Reading a nanobody interface on a ZAD domain-containing protein

The surface covered by this nanobody is mostly helical, with a short stretch of loop, and mixes charged, polar and hydrophobic side chains. It belongs to a ZAD domain-containing protein from Braconidae. Every statement about binding here rests on computed structures and outcomes, and none on laboratory measurement.

Target sequence: MAMNNDDFSFSELCRLCSLKSNNQMQIFDKEGEQRQLLFKIRSCIPSVITKEDALPKNICQKCVYKLDMFYEFRVSCMTTETVLKNYSESLKHLAQSVNSQGVADR

Starting nanobody: QVKLEESGGGLVQAGGSLRLSCAASGSTSSIFMMGWFRQAPGKEREFVADILLRSGIKYYADSVKGRFTIYRDNYKNTVYLQMNSLKPEDTAVYYCNARSYDDPEDYWGQGTQVTVSS

Here is the predicted structure of the unmutated complex.
Amino acid sequence: MAMNNDDFSFSELCRLCSLKSNNQMQIFDKEGEQRQLLFKIRSCIPSVITKEDALPKNICQKCVYKLDMFYEFRVSCMTTETVLKNYSESLKHLAQSVNSQGVADR
Amino acid sequence: QVKLEESGGGLVQAGGSLRLSCAASGSTSSIFMMGWFRQAPGKEREFVADILLRSGIKYYADSVKGRFTIYRDNYKNTVYLQMNSLKPEDTAVYYCNARSYDDPEDYWGQGTQVTVSS
Repeated sequence: MAMNNDDFSFSELCRLCSLKSNNQMQIFDKEGEQRQLLFKIRSCIPSVITKEDALPKNICQKCVYKLDMFYEFRVSCMTTETVLKNYSESLKHLAQSVNSQGVADR
Repeated sequence: QVKLEESGGGLVQAGGSLRLSCAASGSTSSIFMMGWFRQAPGKEREFVADILLRSGIKYYADSVKGRFTIYRDNYKNTVYLQMNSLKPEDTAVYYCNARSYDDPEDYWGQGTQVTVSS
């Protein structure tokens, strides 16, 4: 892709969607750390992001909100799996209890 | 399809406290975030605080950190903003905000006025 000099700055593109926007959040500064951007990225996206790589280190507000949404959905899925495992165990114990009550000692 | 209803605004002296409430109703099962923004006369709406409803993670604007606390009650779809040590610069209309997995657009309340006199 050819680059030109008209206000282009590769470092100002959003790391997650490649779009320019105002009010982008820096991944590795105080605000990005307080918002836990890197943690959410590592939890939800199979990309490795470091301070030393050659790619942009900022994220637009739309992508910050998407990270929050994806992380919350991930948490929801993990909770659901635990609930379903516990429910499955309860059904197994109920079935065992019914069999014990309905069958003479053997 | 989500409706947000704010309450708790009013007039208070500098240094005082208020608690804002926001109740969500309608199709609320997919809401994953609720929060507060504010807009002072002649200024753009600015972020105040939000809470991620599943994880409980909270975020605050620097201007309110240490003075405001966001939390939710036992009904999950009501959030509160406890505002302590209020300053005249906190004077604004405060809007409740919600995001849902099901809708691309944010939900907004009608706003509640907070006025802090010196």

Residues are numbered sequentially along each chain, without an antibody numbering scheme. Each candidate was made from the reference, meaning the best design so far, and compared with it. The starting nanobody could not be placed reliably on the target, so its contacts were unknown.

The first candidate combined F32L+L53Y, in the binder's CDR1 and CDR2. The pair was predicted to be harmful. Placement remained uncertain, and neither substitution could be blamed individually.

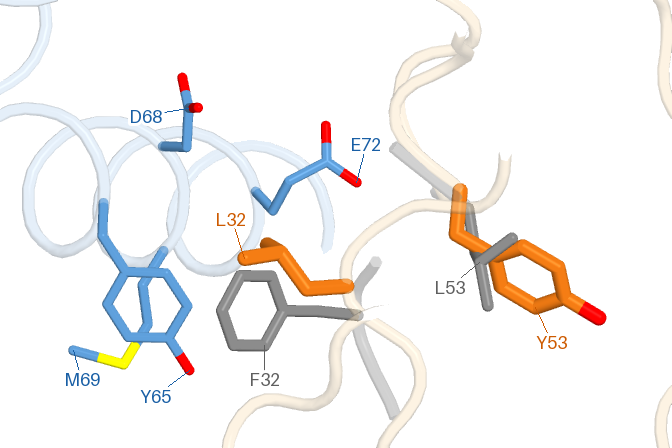
F32L+L53Y near target Tyr65, Asp68, Met69 and Glu72, with old side chains gray, new ones orange and target residues blue. Here and below, any dashes link polar atoms that lie close in one sampled model; only those that persist from model to model count as bonds in the text.

Y59G removed an aromatic side chain from CDR2. This was predicted to be deleterious. Glycine offers little surface and loosens the backbone, but without a trustworthy model of the complex, that explanation was only a guess.

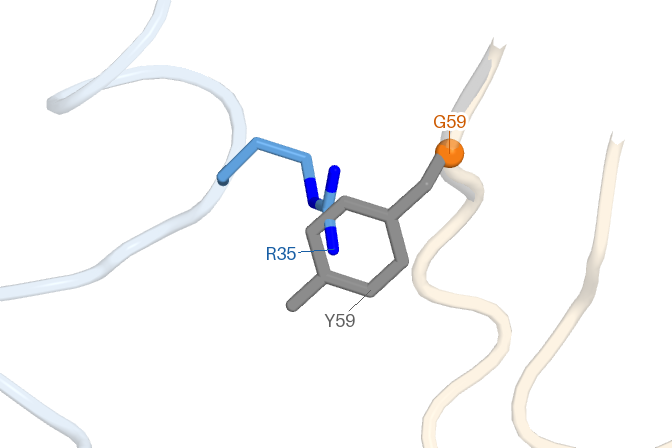
Y59G near target Arg35, with the old binder overlaid on the new pose.

L53V+R99S shortened a CDR2 leucine and removed a positive charge from CDR3. Together they were expected to reduce affinity. The binding geometry stayed unresolved, leaving their separate effects unknown.

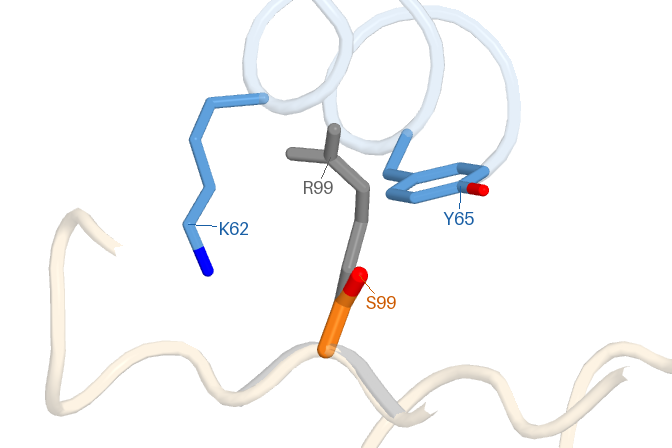
R99S near target Lys62 and Tyr65, with the old binder overlaid on the new pose.

Y59Q exchanged the CDR2 tyrosine for a polar amide. It was predicted to be damaging, and the nanobody still had no clear placement. Since glutamine can form hydrogen bonds, polarity alone seemed insufficient here.

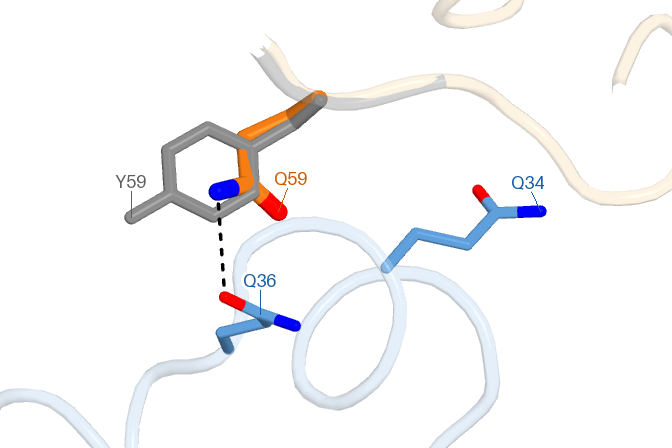
Y59Q near target Gln34 and Gln36, with the old binder overlaid on the new pose.

S55R put a long, positive side chain in place of a small CDR2 hydroxyl. The change was predicted to be harmful. No dependable contacts emerged to explain why.

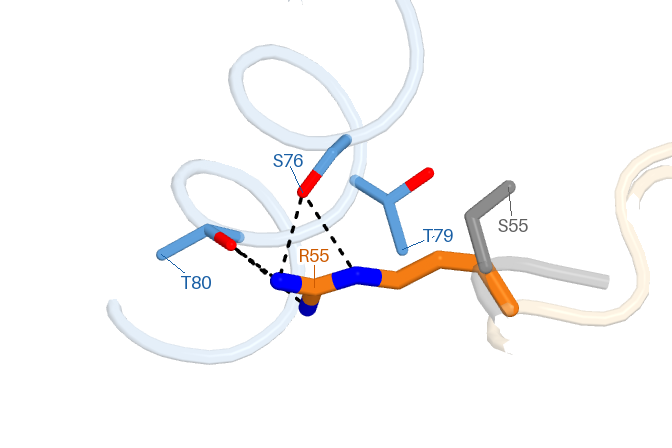
S55R near target Ser76, Thr79 and Thr80, with the old binder overlaid on the new pose.

F32G stripped the phenyl ring from CDR1. Affinity was expected to fall. The pose was again uncertain, so the loss of hydrophobic surface was only a possible cause.

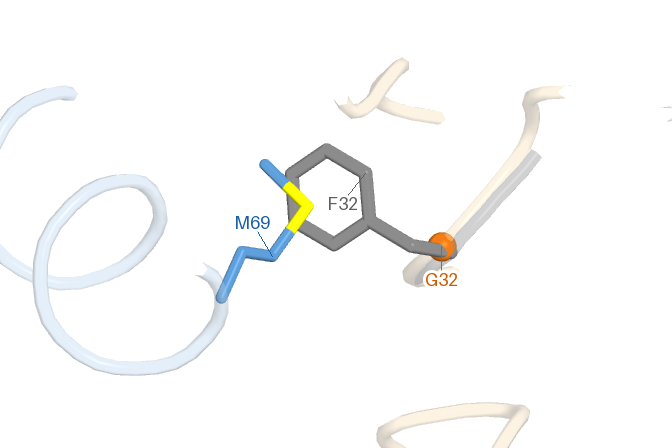
F32G near target Met69, with the old binder overlaid on the new pose.

I57E replaced a branched hydrocarbon in CDR2 with a carboxylate. It was predicted to be deleterious, with no reliable structure to show why. The starting design remained the reference.

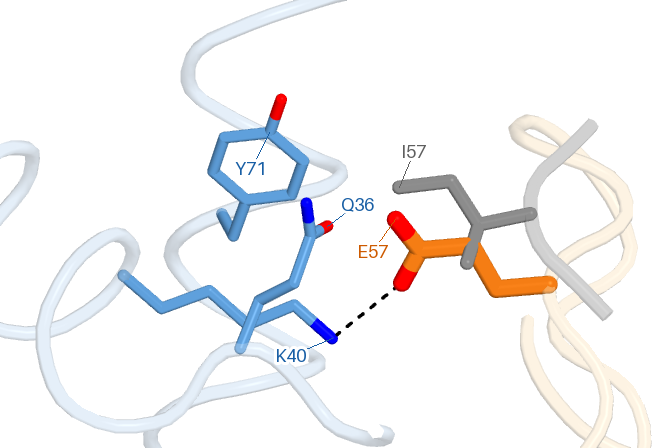
I57E near target Gln36, Lys40 and Tyr71.

Y101F removed the hydroxyl from a CDR3 tyrosine whose partners were unknown. It was predicted to be strongly beneficial and became the reference. The nanobody now had a well-defined placement, with its Phe101 resting against target Met69, Glu72 and Phe73. This largely hydrophobic patch probably suited a plain ring better than one whose hydroxyl would have to shed water.

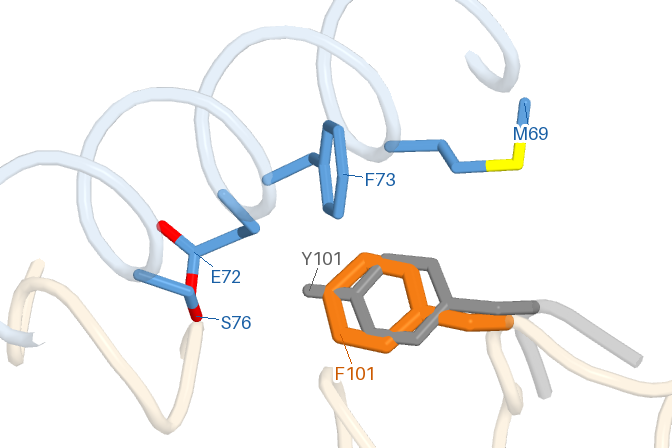
Y101F near target Met69, Glu72, Phe73 and Ser76.

D50K reversed a charge in CDR2, where binder Asp50 formed a salt bridge with target Arg35 while lying near the like-charged target Asp68. The reversal was predicted to be severely damaging, and the pose became unreliable. Lysine might have suited Asp68, but exchanging attraction to Arg35 for repulsion apparently mattered more.

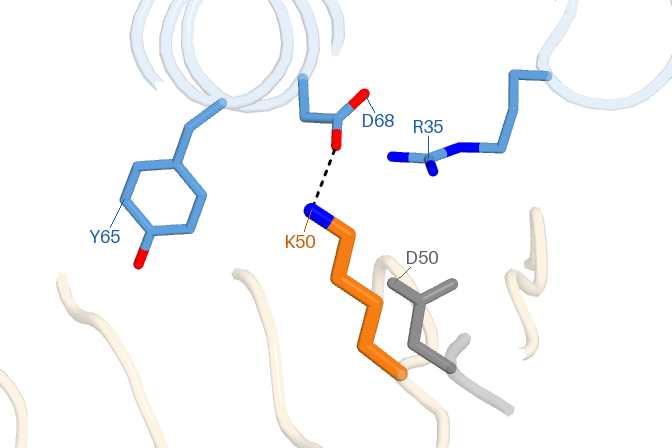
D50K near target Arg35, Tyr65 and Asp68.

S100T+P104G altered two CDR3 residues, neither in steady contact with the target. The pair was expected to enhance affinity and was carried forward. Binder Thr100 only grazed target Met69, and Gly104 made no lasting contact, but binder Phe32 gained packing against target Asp68. A change in loop shape may have seated the binder better, although neither substitution was tested alone.

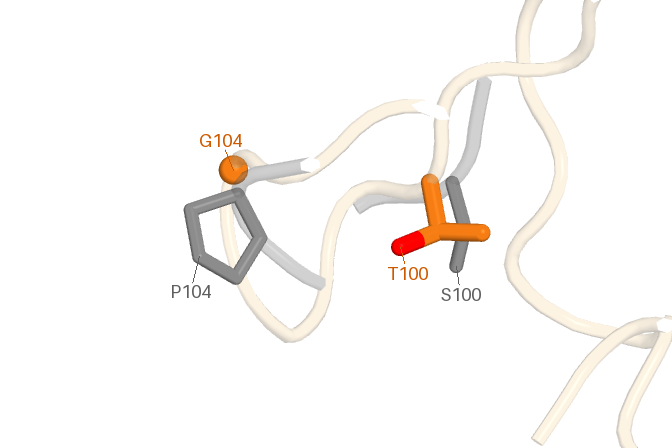
S100T+P104G, with no target residue close enough to be drawn.

S55V changed a CDR2 serine that hydrogen-bonded to target Glu72 through both its backbone and its hydroxyl. This was predicted to be very harmful, and the nanobody lost its clear placement. Valine cannot replace the hydroxyl's bond. Together with the earlier arginine result, this suggested a need for a small hydrogen-bond donor.

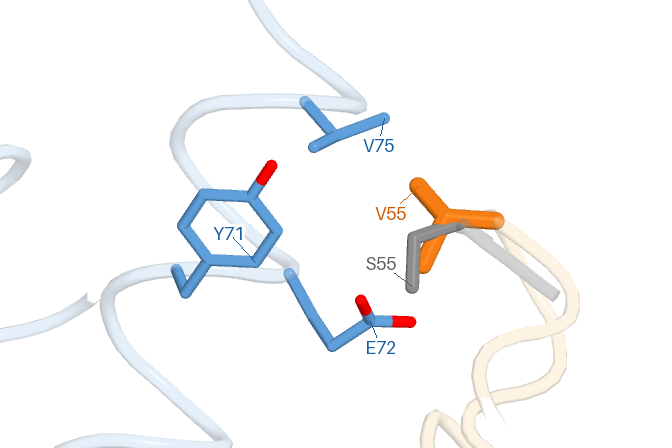
S55V near target Tyr71, Glu72 and Val75, with the variant overlaid on the earlier design's pose.

R54S shortened a CDR2 arginine that made a backbone hydrogen bond to target Glu72, lay against Glu72 and Val75, and hydrogen-bonded to Ser76. Affinity was expected to drop sharply. Serine kept the backbone bond and the Val75 contact, and added its own bond to Glu72. However, the Ser76 bond and Glu72 packing disappeared, and binder Tyr59 no longer rested on target Gln36. Arginine's reach, and perhaps its charge beside an acidic residue, seemed to be worth more than the new bond.

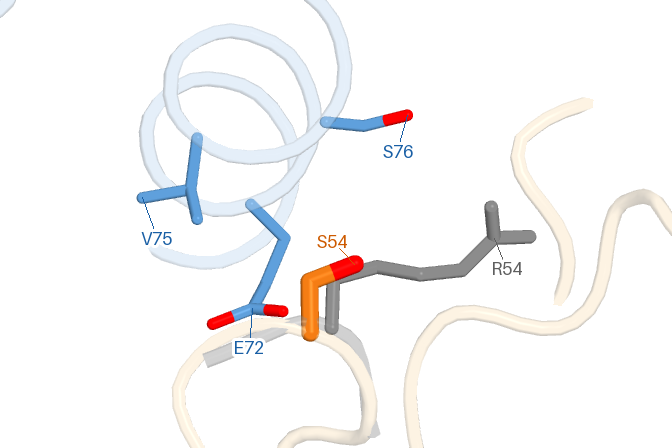
R54S near target Glu72, Val75 and Ser76.

R54N+I57V changed the same arginine along with binder Ile57, which leaned against target Tyr71. The combination was predicted to be highly deleterious. Asn54 retained the backbone bond and also bonded to the main chain of target Glu72, but lost arginine's other contacts. Val57 left Tyr71 and only brushed target Gln36, against which binder Tyr59 stopped packing. Both shorter side chains plausibly loosened the fit, though their shares could not be separated.

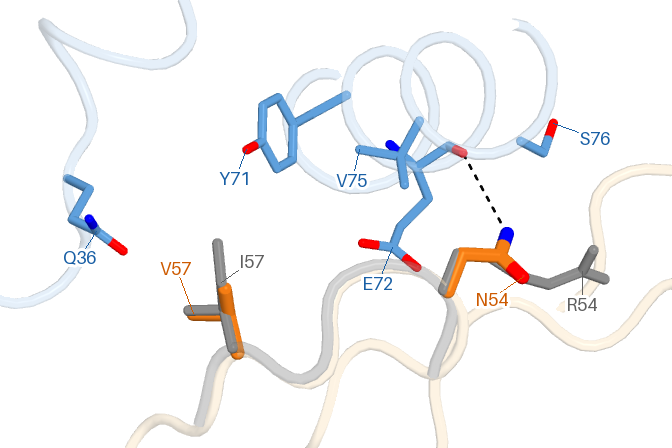
R54N+I57V near target Gln36, Tyr71, Glu72, Val75 and Ser76.

F32S replaced the CDR1 ring that covered target Asp68, Met69 and Glu72. It was predicted to be badly damaging, and no dependable pose remained. A broad hydrophobic side chain probably filled this space best, consistent with the earlier candidates carrying glycine or leucine here.

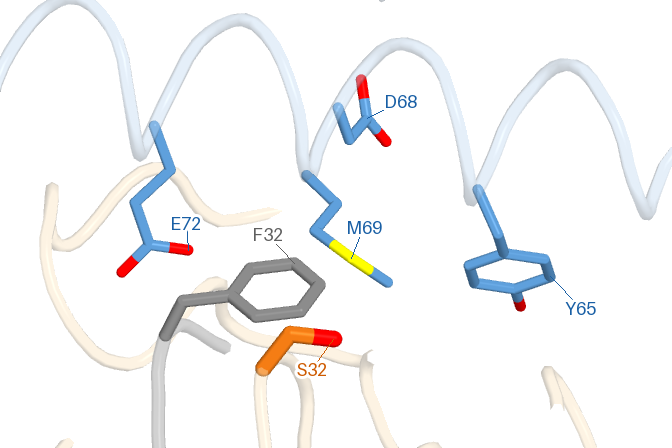
F32S near target Tyr65, Asp68, Met69 and Glu72.

L53P+Y59A changed two CDR2 residues. Leu53 made a backbone hydrogen bond to target Glu72. Tyr59 lay along target Gln34, Arg35 and Gln36, hydrogen-bonding to the Arg35 backbone and to Gln36 and Lys40. The pair was expected to reduce affinity greatly, and placement became uncertain. Proline lacks a backbone NH to donate, and alanine lacks tyrosine's ring and hydroxyl, so either could have been responsible.

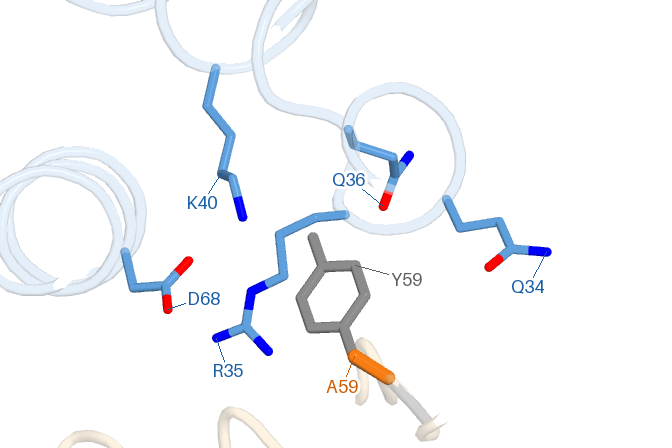
Y59A near target Gln34, Arg35, Gln36 and Lys40, with the variant overlaid on the earlier design's pose.

R99N shortened the CDR3 arginine that rested against target Tyr65. This was predicted to be very harmful, leaving the complex poorly defined. A long side chain ending in a flat, charged group can lie well against an aromatic ring. Asparagine, like the serine tried earlier in a pair, probably fell short.

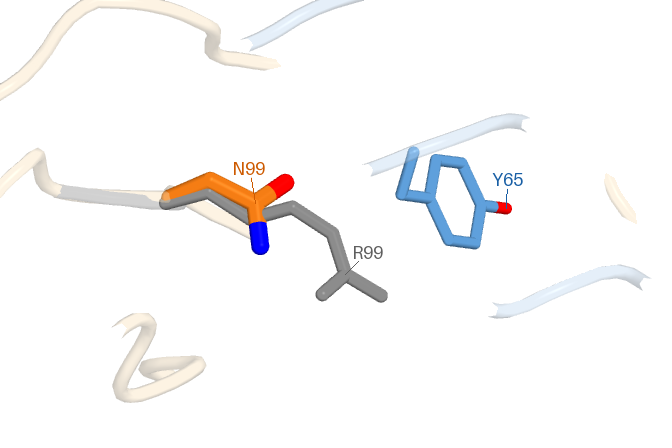
R99N near target Tyr65, with the variant overlaid on the earlier design's pose.

L52F enlarged a CDR2 residue that contacted target Asp68 and Glu72. It was predicted to be advantageous and became the reference. Phenylalanine kept the same partners, while binder Ser55 gained contact with target Val75, and the backbones of binder Thr100 and Asp103 formed hydrogen bonds to target Tyr65. The larger ring may have filled the space more fully and settled the neighboring loops.

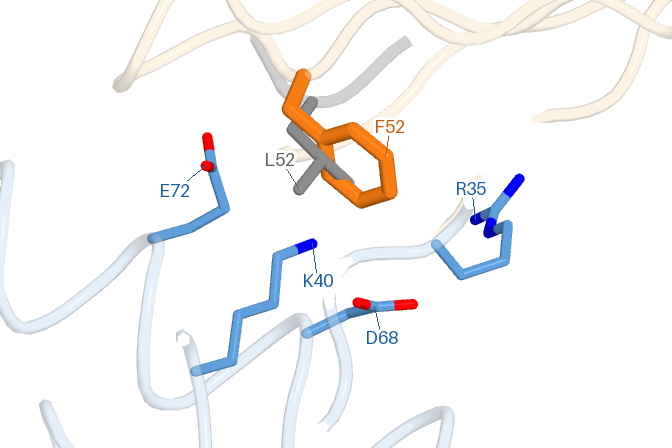
L52F near target Arg35, Lys40, Asp68 and Glu72.

D50E lengthened the binder's salt-bridge partner for target Arg35 by one methylene. The substitution was predicted to be deleterious. The bridge survived, but the glutamate lay close to the negative target Asp68. Binder Phe32 lost its contact with Asp68, Leu53 its backbone bond to target Glu72, and Ser55 its contact with target Val75. The extra length probably brought repulsion and disturbed the surrounding fit.

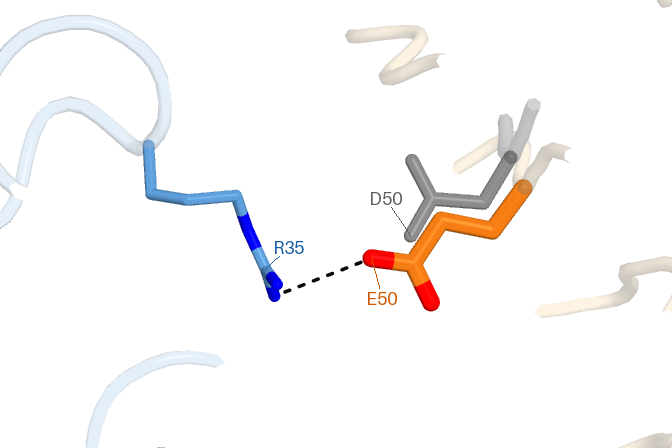
D50E near target Arg35.

D50G removed the side chain from that same salt bridge. It was predicted to be strongly damaging. Glycine made no steady contact. Binder Ser55 traded target Val75 for Tyr71, while binder Leu53 and Tyr59 lost their bonds to target Glu72 and the Arg35 backbone, respectively. With the lysine and glutamate results, this suggested that both the charge and the length of aspartate mattered.

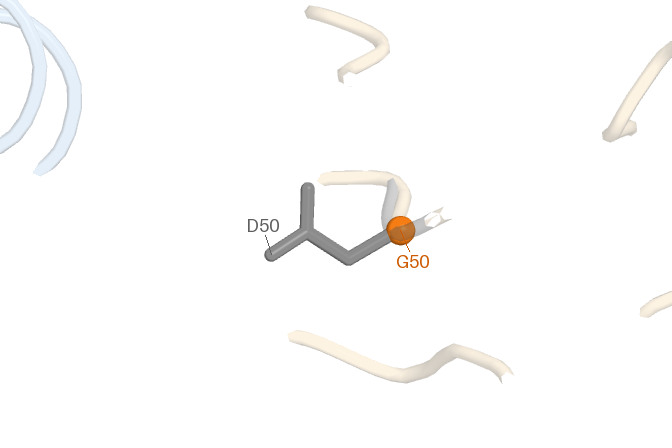
D50G, with the old binder overlaid on the new pose and no target residue close enough to be drawn.

The best design overall carried L52F+S100T+Y101F+P104G. It had a confidently modelled interface and was predicted to bind far better than the start.

Final nanobody: QVKLEESGGGLVQAGGSLRLSCAASGSTSSIFMMGWFRQAPGKEREFVADIFLRSGIKYYADSVKGRFTIYRDNYKNTVYLQMNSLKPEDTAVYYCNARTFDDGEDYWGQGTQVTVSS

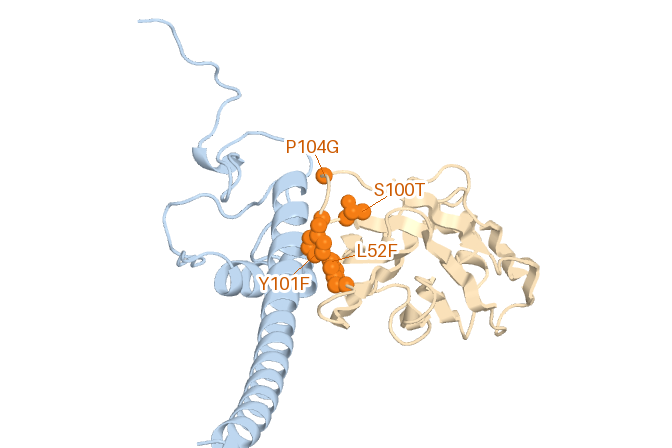
The final complex, with the target pale blue, the binder pale orange and side chains that differ from the start as orange spheres.

For this target, the predictions favored aromatic cover over the helix bearing Asp68, Met69, Glu72 and Phe73, supplied by phenylalanines at binder positions 32, 52 and 101. Target Glu72 also anchored the backbone of binder residues 53 to 55, with a long arginine preferred at 54 and a small serine at 55. Binder Ile57 provided hydrophobic contact with target Tyr71, while binder Arg99 lay against target Tyr65, which also bonded to the CDR3 backbone.

Around target Arg35, the models favored a short acid at binder position 50 and a tyrosine at 59 that could both pack and hydrogen-bond. Framework Asp62 added a salt bridge to target Lys30 and a hydrogen bond to Gln34, although its importance was not tested. The predictions argued against a hydroxyl on the ring at binder position 101, against shrinking residues 32, 54, 59 or 99, against replacing Ser55 with a hydrophobic or bulky residue, against an acid at 57, and against reversing, lengthening or removing the acid at 50.